# Mutating a nanobody against a ricin B lectin domain

The target is a ricin B lectin domain-containing protein from Kitasatospora.

Target sequence: MTRRTGFGRLLTAAGAVTALTVSLALTSTGSASAASDFLGNLRSNATNQCLANDGGGSGNGTLAIQWSCNGNNDQLWTFENTGGGAYEIVNNWGKCLEAPGWTTTAGAQLGQWDCLGNANQVWYIDNYMTADAWKMRFRNKNSNLCVSVQGGSSANRTPIIQWYCNDADDQRWHTA

Starting nanobody, numbered sequentially like the target: EVQLVESGGGLVQAGGSLRLSCVASGITFSTSIIAWYRQPPGNERDWVATIDGSTTDYADSVKGRFTVSRDNAKNTLYLQMNSLEPEDTATYYCWDIKGDIWGQGTLVTVSS

In silico complex, binder last:
């Protein structure tokens, strides 16, 4: 039984010819949704560190943190379109960034959970550009609060929270 | 190299129409999620429309007046804008959401 994942970086056939021309019409991961849509890291404009999950965990309820960027599954994110300019923000474990328990509390730490389509897991992307810099802000459909680095801190393991939306760089994100 | 290039902007009277184009190179539009955003003077960029496969979606402010479509053979996205209003004045951008690639924009000015 083979799991198909999306077209992330996948293995070439074992040690066979280096690719080449057999134009891999390619294969090698089941892409139902998240895997086919990799964006990579989401980096804070304030700290240039990554949206991550504590301990790299894959379980429901793992809290969202800021961490030095790496290639681990908890730091590889994609957007799944839900309509209306709003998206699920899904990591490579297949989990959605969410405001846990439908909380509307400013300062509450975000986490990951199975993608359920619920408003606490759906984010508007409020974009603007100054001088060619990308500045995405993710605003929760349920709470109307924005994904933020707590206190603008550059420390590893700094909580990622929801907070009143503003123009600060600790609420702005770019892909990398 | 991935590039998106918008064109078709200009000055038009209220009630008029324009068709914007977004031509892509280096990506396959048929498998991408592409959106139109606009930036009114002095304001943040607003979402206008998204095309995802065969599914299209529109901001309420443009629904019924704007139509997004895609020509995969030409790797081109179109935004047909009808019944233009002065509030539609903005620089219009196309965005490949998954690749985080924006075009440079095309200015639309709607005069009253």
């Amino acid at each position: 039984m083979t799991r198909r994942t999306g077209f992330g970086r996948l293995l070439t056939a074992a040690g066979a010819v280096t690719a080449l021309t057999v134009s891999l019409a390619l294969t090698s991961t089941g892409s139902a949704s998240a895997a086919s849509d990799f964006l990579g890291n989401l980096r804070s404009n304030a700290t240039n560190q990554c949206l991550a999950n504590d301990g790299g965990g894959s379980g429901n309820g793992t809290l969202a943190i800021q961490w030095s960027c790496n290639g681990n599954n908890d730091q590889l994110w994609t957007f799944e379109n839900t309509g209306g300019g709003a998206y699920e923000i899904v990591n490579n474990w297949g989990k959605c960034l969410e405001a846990p328990g439908w909380t509307t509390t400013a300062g509450a730490q975000l986490g990951q959970w199975d993608c359920l389509g619920n408003a606490n897991q759906v984010w508007y992307i409020d974009n603007y550009m100054t001088a060619d810099a990308w500045k995405m802000r993710f605003r929760n459909k349920n709470s109307n609060l924005c994904v933020s680095v707590q206190g603008g801190s550059s420390a590893n393991r700094t909580p990622i929270i929801q907070w009143y939306c503003n123009d600060a760089d600790d609420q702005r994100w770019h892909t990398a | 190299e991935v590039q998106l290039v918008e064109s078709g902007g200009g000055l038009v009277q209220a009630g008029g129409s324009l068709r914007l184009s977004c031509v892509a190179s280096g990506i396959t539009f048929s498998t991408s999620i592409i959106a139109w955003y606009r930036q009114p003077p002095g304001n943040e960029r607003d979402w206008v429309a998204t095309i995802d496969g065969s599914t299209t979606d529109y901001a309420d402010s443009v629904k019924g007046r704007f139509t997004v479509s895609r020509d995969n053979a030409k790797n081109t996205l179109y935004l047909q804008m009808n019944s233009l209003e002065p509030e539609d004045t903005a620089t219009y951008y196309c965005w490949d959401i998954k690749g985080d690639i924006w075009g440079q924009g095309t200015l639309v000015t709607v005069s009253s």

All structures and binding effects here are computed rather than measured, and may be mistaken.

## 1. D57E

Problem: The binder's D57, in CDR2, rests against target G83 and hydrogen-bonds to the backbone of target G84. Predict the consequence of D57E for target engagement.

Solution: Probably much weaker engagement. The variant has no reliable placement on the target. Glutamate keeps the charge but is one carbon longer, so the backbone hydrogen bond may depend on aspartate's shorter reach. The starting design stays.

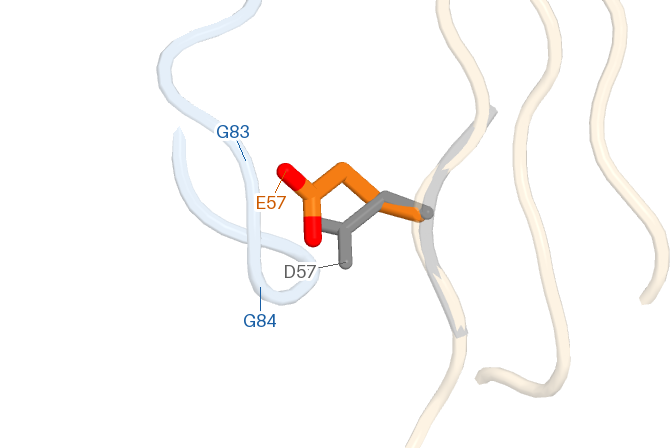
D57E laid onto the earlier pose near target G83 and G84, with the old side chain gray, the new one orange and target residues blue. These views use one predicted model apiece and draw its polar contacts as dashes; only those that persist from model to model count as bonds in the text.

## 2. K98E

Problem: In CDR3, the binder's K98 lies against target D37, forms a salt bridge with it and hydrogen-bonds to the backbone of target F79. If K98E went into the binder, would the complex be more or less stable?

Solution: Far less stable, by prediction, with no dependable pose. Reversing the charge likely turns attraction to D37 into repulsion. The mutation is dropped.

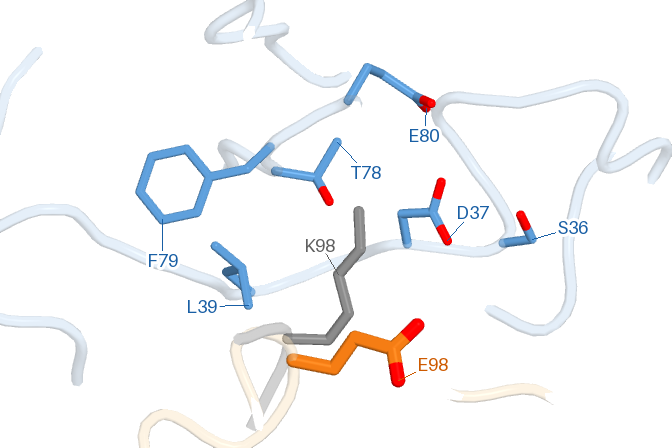
K98E laid onto the earlier pose, with target D37, F79 and E80.

## 3. D100V

Problem: The binder's D100, in CDR3, touches target T175 and hydrogen-bonds to it. Does D100V make this binder stickier to the target?

Solution: Yes, it is predicted to be stickier. The pose shifts, and V100 nestles against target F38, F79, M136 and T175. Binder R45 loses a backbone hydrogen bond with target N127 but meets target D126, while binder W102 reaches target M129.

The patch around V100 is largely nonpolar. It probably suits valine because burying a carboxylate there would mean stripping away water with little compensation. D100V becomes the best design so far.

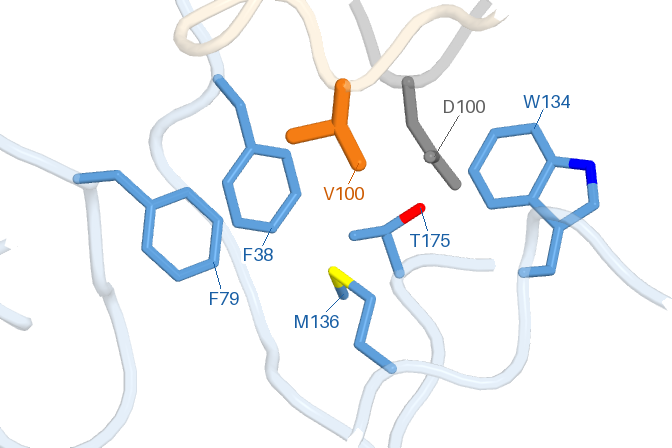
D100V with target F38, F79, M136 and T175.

## 4. I97D

Problem: In the best design so far, CDR3 residue I97 leans on Y87, in a target strand. Will the target be bound less tightly after I97D?

Solution: Yes, far less tightly, according to the prediction, which finds no convincing pose. A charged group is probably a poor substitute for hydrocarbon against the tyrosine ring. I97 stays.

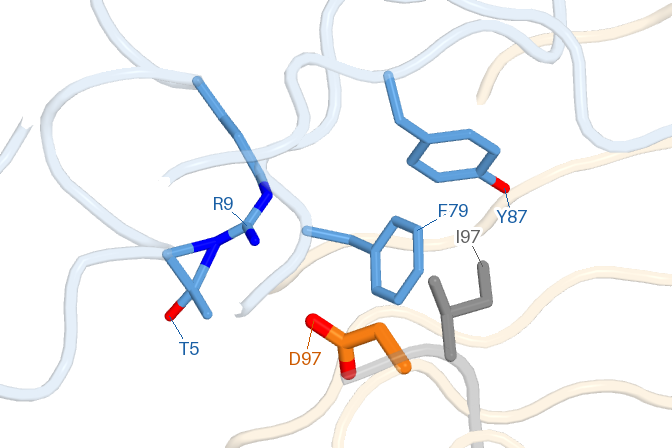
I97D with target F79 and Y87.

## 5. T50Q

Problem: The binder's T50, in CDR2, only grazes target N81. State how T50Q alters the interaction between the binder and the target.

Solution: The predicted interaction is greatly diminished, and the binder's placement becomes uncertain. Losing so faint a contact hardly explains this, though the longer glutamine may crowd the interface. T50 is kept.

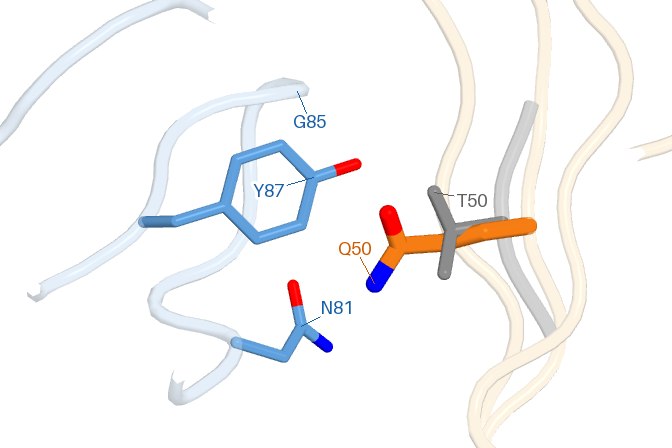
T50Q laid onto the earlier pose, with target N81, G85 and Y87.

## 6. D96I/I97F/V100M

Problem: In the binder's CDR3, D96 has no lasting target contact, I97 rests on target Y87, and V100 sits against target F38, F79, M136 and T175. Predict the consequence of D96I/I97F/V100M for target engagement.

Solution: Probably much weaker engagement, with no trustworthy pose. Phenylalanine and methionine may be too large for their sites, or replacing D96 may disturb the loop. The effects cannot be separated, and all three mutations are dropped.

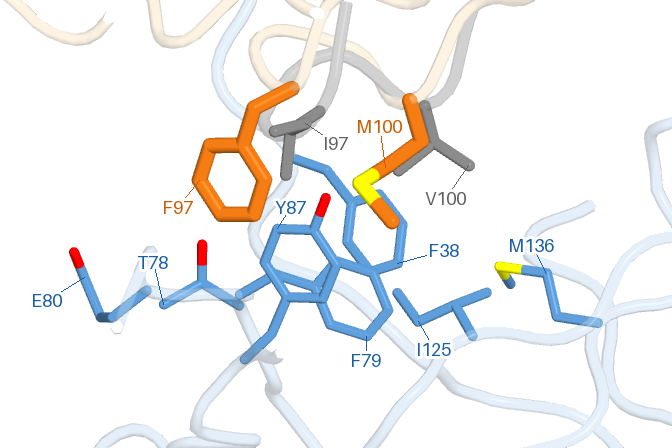
V100M and I97F laid onto the earlier pose, with target F38, F79, Y87 and M136.

## 7. D52Q/D57T/K98Y

Problem: In CDR2, binder D52 hydrogen-bonds to target N81, and binder D57 to the backbone of target G84. Binder K98 now touches target D37, shares a backbone hydrogen bond with target F38 and forms a salt bridge with target E80. Would D52Q/D57T/K98Y make the complex more or less stable?

Solution: Much less stable, as modelled, and no clear pose emerges. The variant alters three polar anchors and removes the charge that pairs with E80, so any of the mutations could be responsible. None is kept.

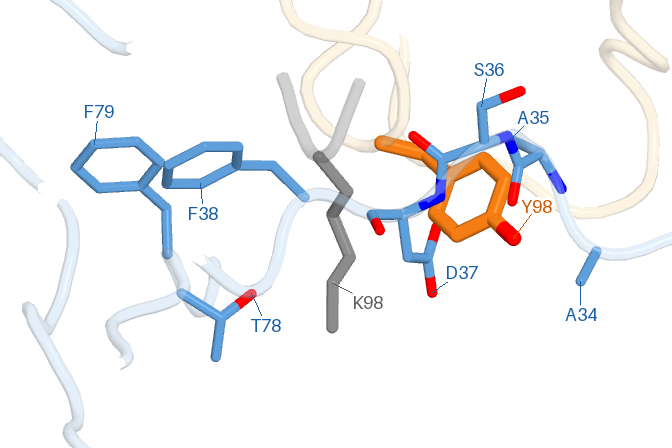
K98Y laid onto the earlier pose, with target D37, F38, T78 and F79.

## 8. V100T

Problem: The binder's V100 contacts target F38, F79, M136 and T175. Does V100T make this binder stickier?

Solution: No, it is expected to be far less sticky. The pose shifts, leaving T100 merely brushing target A133 and W134. Binder T31 gains a hydrogen bond to target D37, and binder I33 moves from target N81 to Y87. The hydrogen bond from binder Y37 to target Y87 disappears.

Threonine has nearly valine's shape, with a hydroxyl in place of one methyl. This suggests that the patch needs nonpolar character as well as fit. V100 stays.

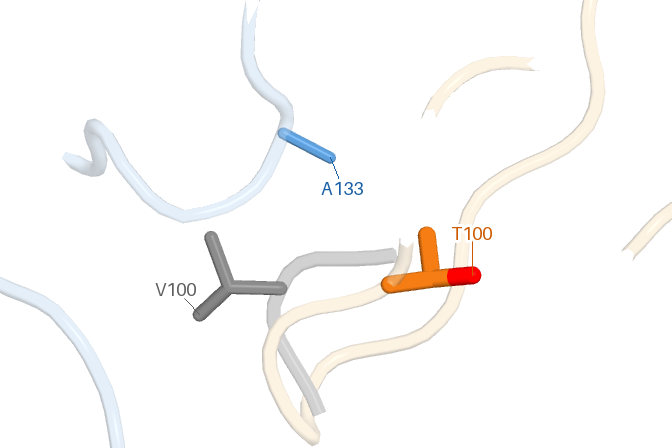
V100T, with the old binder laid onto the new pose, near target A133.

## 9. I97V

Problem: The binder's I97 sits against the target's Y87. Will the target be bound less tightly after I97V?

Solution: No, the prediction is that it is bound more tightly. V97 still meets Y87, while binder R45 loses contact with target D126 and binder W102 with target M129. These contacts do not explain the gain. Possibly the smaller side chain lets CDR3 settle more comfortably while staying nonpolar. D100V with I97V is now the best design so far.

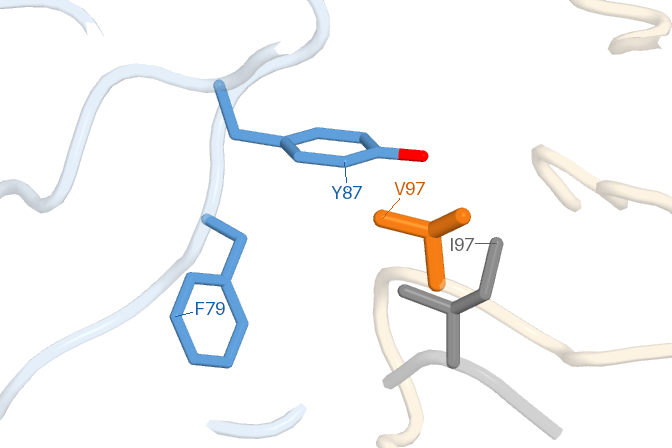
I97V with target F79 and Y87.

## 10. S30A/K98L/G99M

Problem: The binder's S30, in CDR1, makes no regular target contact, and its G99, in CDR3, skims target F38. Binder K98 now touches target D37, hydrogen-bonds to T78 and the backbones of F38 and F79, and pairs with E80. State how S30A/K98L/G99M alters the interaction.

Solution: The computed interaction is sharply diminished, without a reliable pose. Leucine can form neither lysine's salt bridge nor its side-chain hydrogen bonds. That makes K98L a likely cause, although the other two mutations may contribute. The variant is set aside.

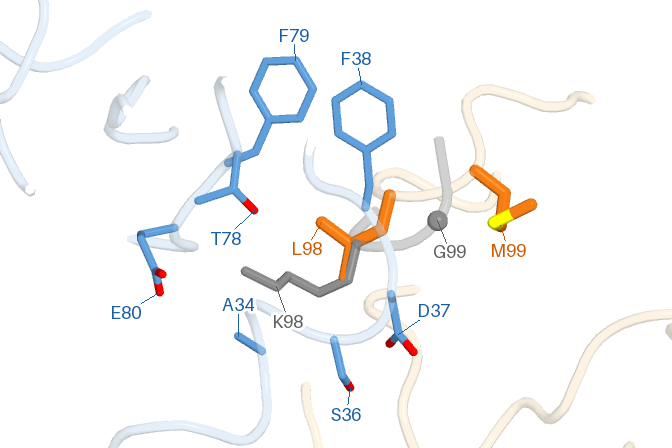
K98L and G99M with target D37, F38, T78, F79 and E80.

## 11. I33V/G99E/V100D

Problem: The binder's I33, in CDR1, rests on target N81. Its G99 lightly touches target F38, and its V100 occupies the nonpolar patch. Predict the consequence of I33V/G99E/V100D for target engagement.

Solution: Probably far weaker engagement. In a shifted pose, V33 still meets target N81 and E99 grazes target L39. D100 touches target L39 and hydrogen-bonds to T175, but leaves F38, F79 and M136. Binder R45 and K98 lose their hydrogen bonds to the backbones of target N127 and F38, respectively.

Giving up the nonpolar patch plausibly accounts for much of the loss, as variant 3 suggests, but the added charge at binder position 99 could also matter. Nothing is carried forward.

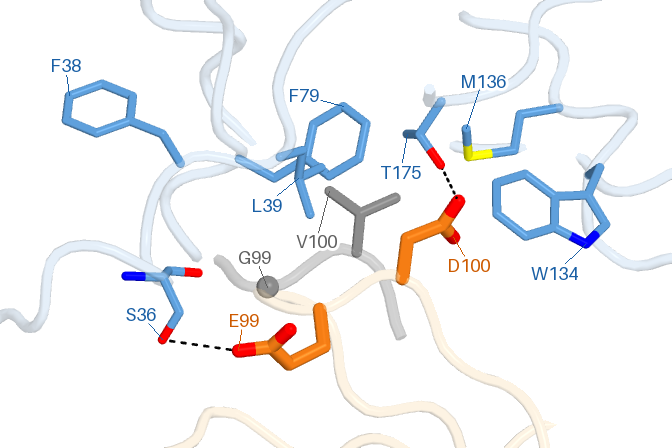
V100D and G99E with target F38, L39, F79, M136 and T175.

## 12. K98D

Problem: The binder's K98 contacts target D37, F38, T78 and F79, and forms a salt bridge with E80. With K98D, would the complex be more or less stable?

Solution: The modelled complex is far less stable. The pose shifts, and D98 hydrogen-bonds to target S36 and the backbone of D37, but sits near D37's negative charge and loses the E80 salt bridge. Binder V100 leaves target F79, and binder Y37 trades its hydrogen bond with target Y87 for one with the I125 backbone.

As with K98E, an acid seems ill suited to a site flanked by target acids, even when it finds hydrogen bonds. K98 stays.

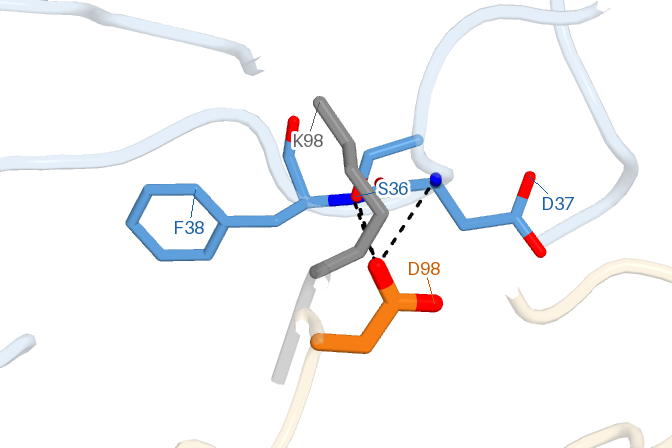
K98D, with the old binder laid onto the new pose, near target S36, D37 and F38.

## 13. D52W

Problem: The binder's D52 hydrogen-bonds to N81, in a target strand. Does D52W make this binder stickier?

Solution: No, it is predicted to be much less sticky, and its position on the target is uncertain. Tryptophan cannot accept hydrogen bonds as a carboxylate does, and its bulk may not fit. D52 is retained.

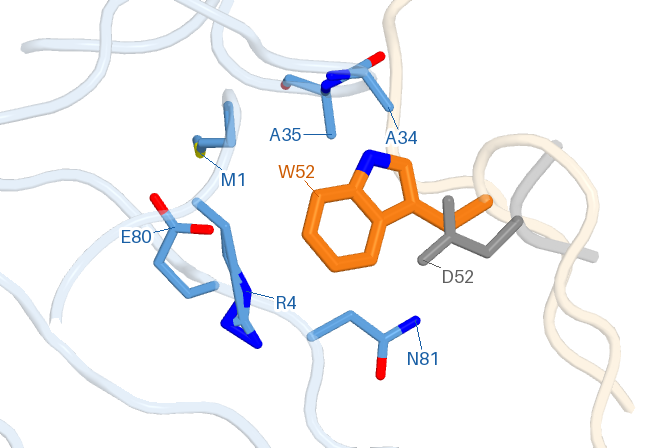
D52W with target E80 and N81.

## 14. I27V/S30W/G99L

Problem: The binder's I27 and S30, in CDR1, have no consistent target contacts, and its G99 just brushes target F38. Will the target be bound less tightly after I27V/S30W/G99L?

Solution: No, tighter binding is predicted. L99 settles against A35 in a target loop, V27 grazes target S33, and W30 makes no lasting contact. Binder R45 loses its hydrogen bond to the backbone of target N127.

Leucine's added nonpolar contact is a plausible reason, but no variant isolates it, and the CDR1 mutations may help too. All three join the best design so far.

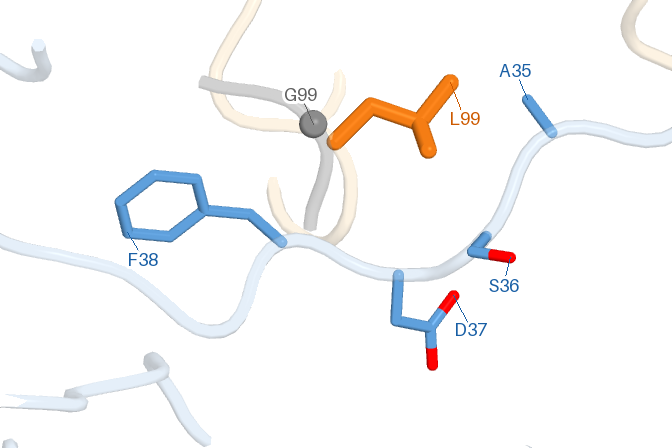
G99L with target A35, S36, D37 and F38.

## 15. I33V/L99F/V100D

Problem: Binder I33 touches target N81, binder L99 rests on target A35, and binder V100 meets target F38, F79, M136 and T175. State how I33V/L99F/V100D alters the interaction.

Solution: The interaction is expected to be greatly diminished, with no dependable pose. V100D again puts a charge at the nonpolar patch and is the leading suspect, though neither I33V nor L99F is tried alone. The variant is dropped.

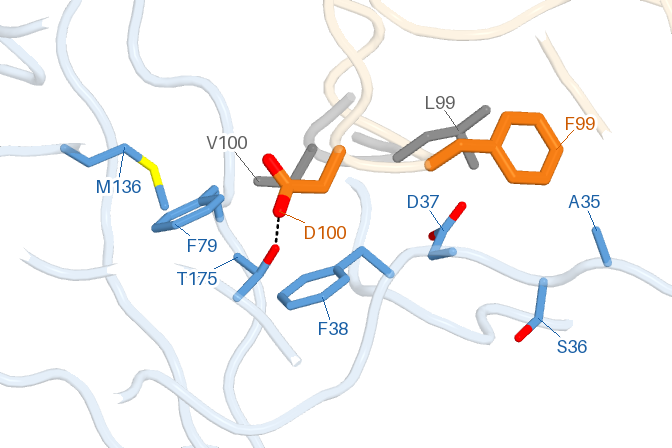
V100D and L99F with target A35, F38, F79, M136 and T175.

## The resulting design

The best design overall is variant 14, which carries I27V/S30W/I97V/G99L/D100V. It is predicted to bind far better than the starting nanobody, with a confidently modelled interface.

Final sequence: EVQLVESGGGLVQAGGSLRLSCVASGVTFWTSIIAWYRQPPGNERDWVATIDGSTTDYADSVKGRFTVSRDNAKNTLYLQMNSLEPEDTATYYCWDVKLVIWGQGTLVTVSS

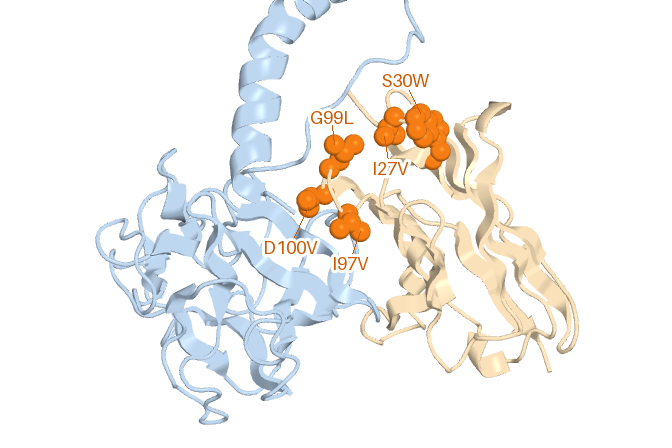
The final complex, with the target pale blue, the binder pale orange and the side chains that differ from the start as orange spheres.

## What this target wants

The predictions favor a CDR3 that combines compact nonpolar side chains with a positive charge. Valine at binder position 100 suits target F38, F79 and M136, and valine at 97 suits target Y87. Lysine at 98 pairs with target E80 and hydrogen-bonds to the strand around it. Leucine at 99 reaches target A35, although its benefit is seen only alongside two CDR1 mutations.

In CDR2, the predictions favor keeping T50 and the short acids D52 and D57, which hydrogen-bond to target N81 and the G84 backbone.

Several unmutated binder residues complete the modelled interface. W95 lies against target F79, Y87 and I125, W47 against G84 and G85, and W102 against W134. Binder R45 and Y93 meet target M129, binder Y37 hydrogen-bonds to target Y87, and binder E44 pairs with target R137.

The predictions argue against acids at binder positions 97, 98 and 100, against even a hydroxyl at 100, and against the larger side chains tried at 50, 52 and 57.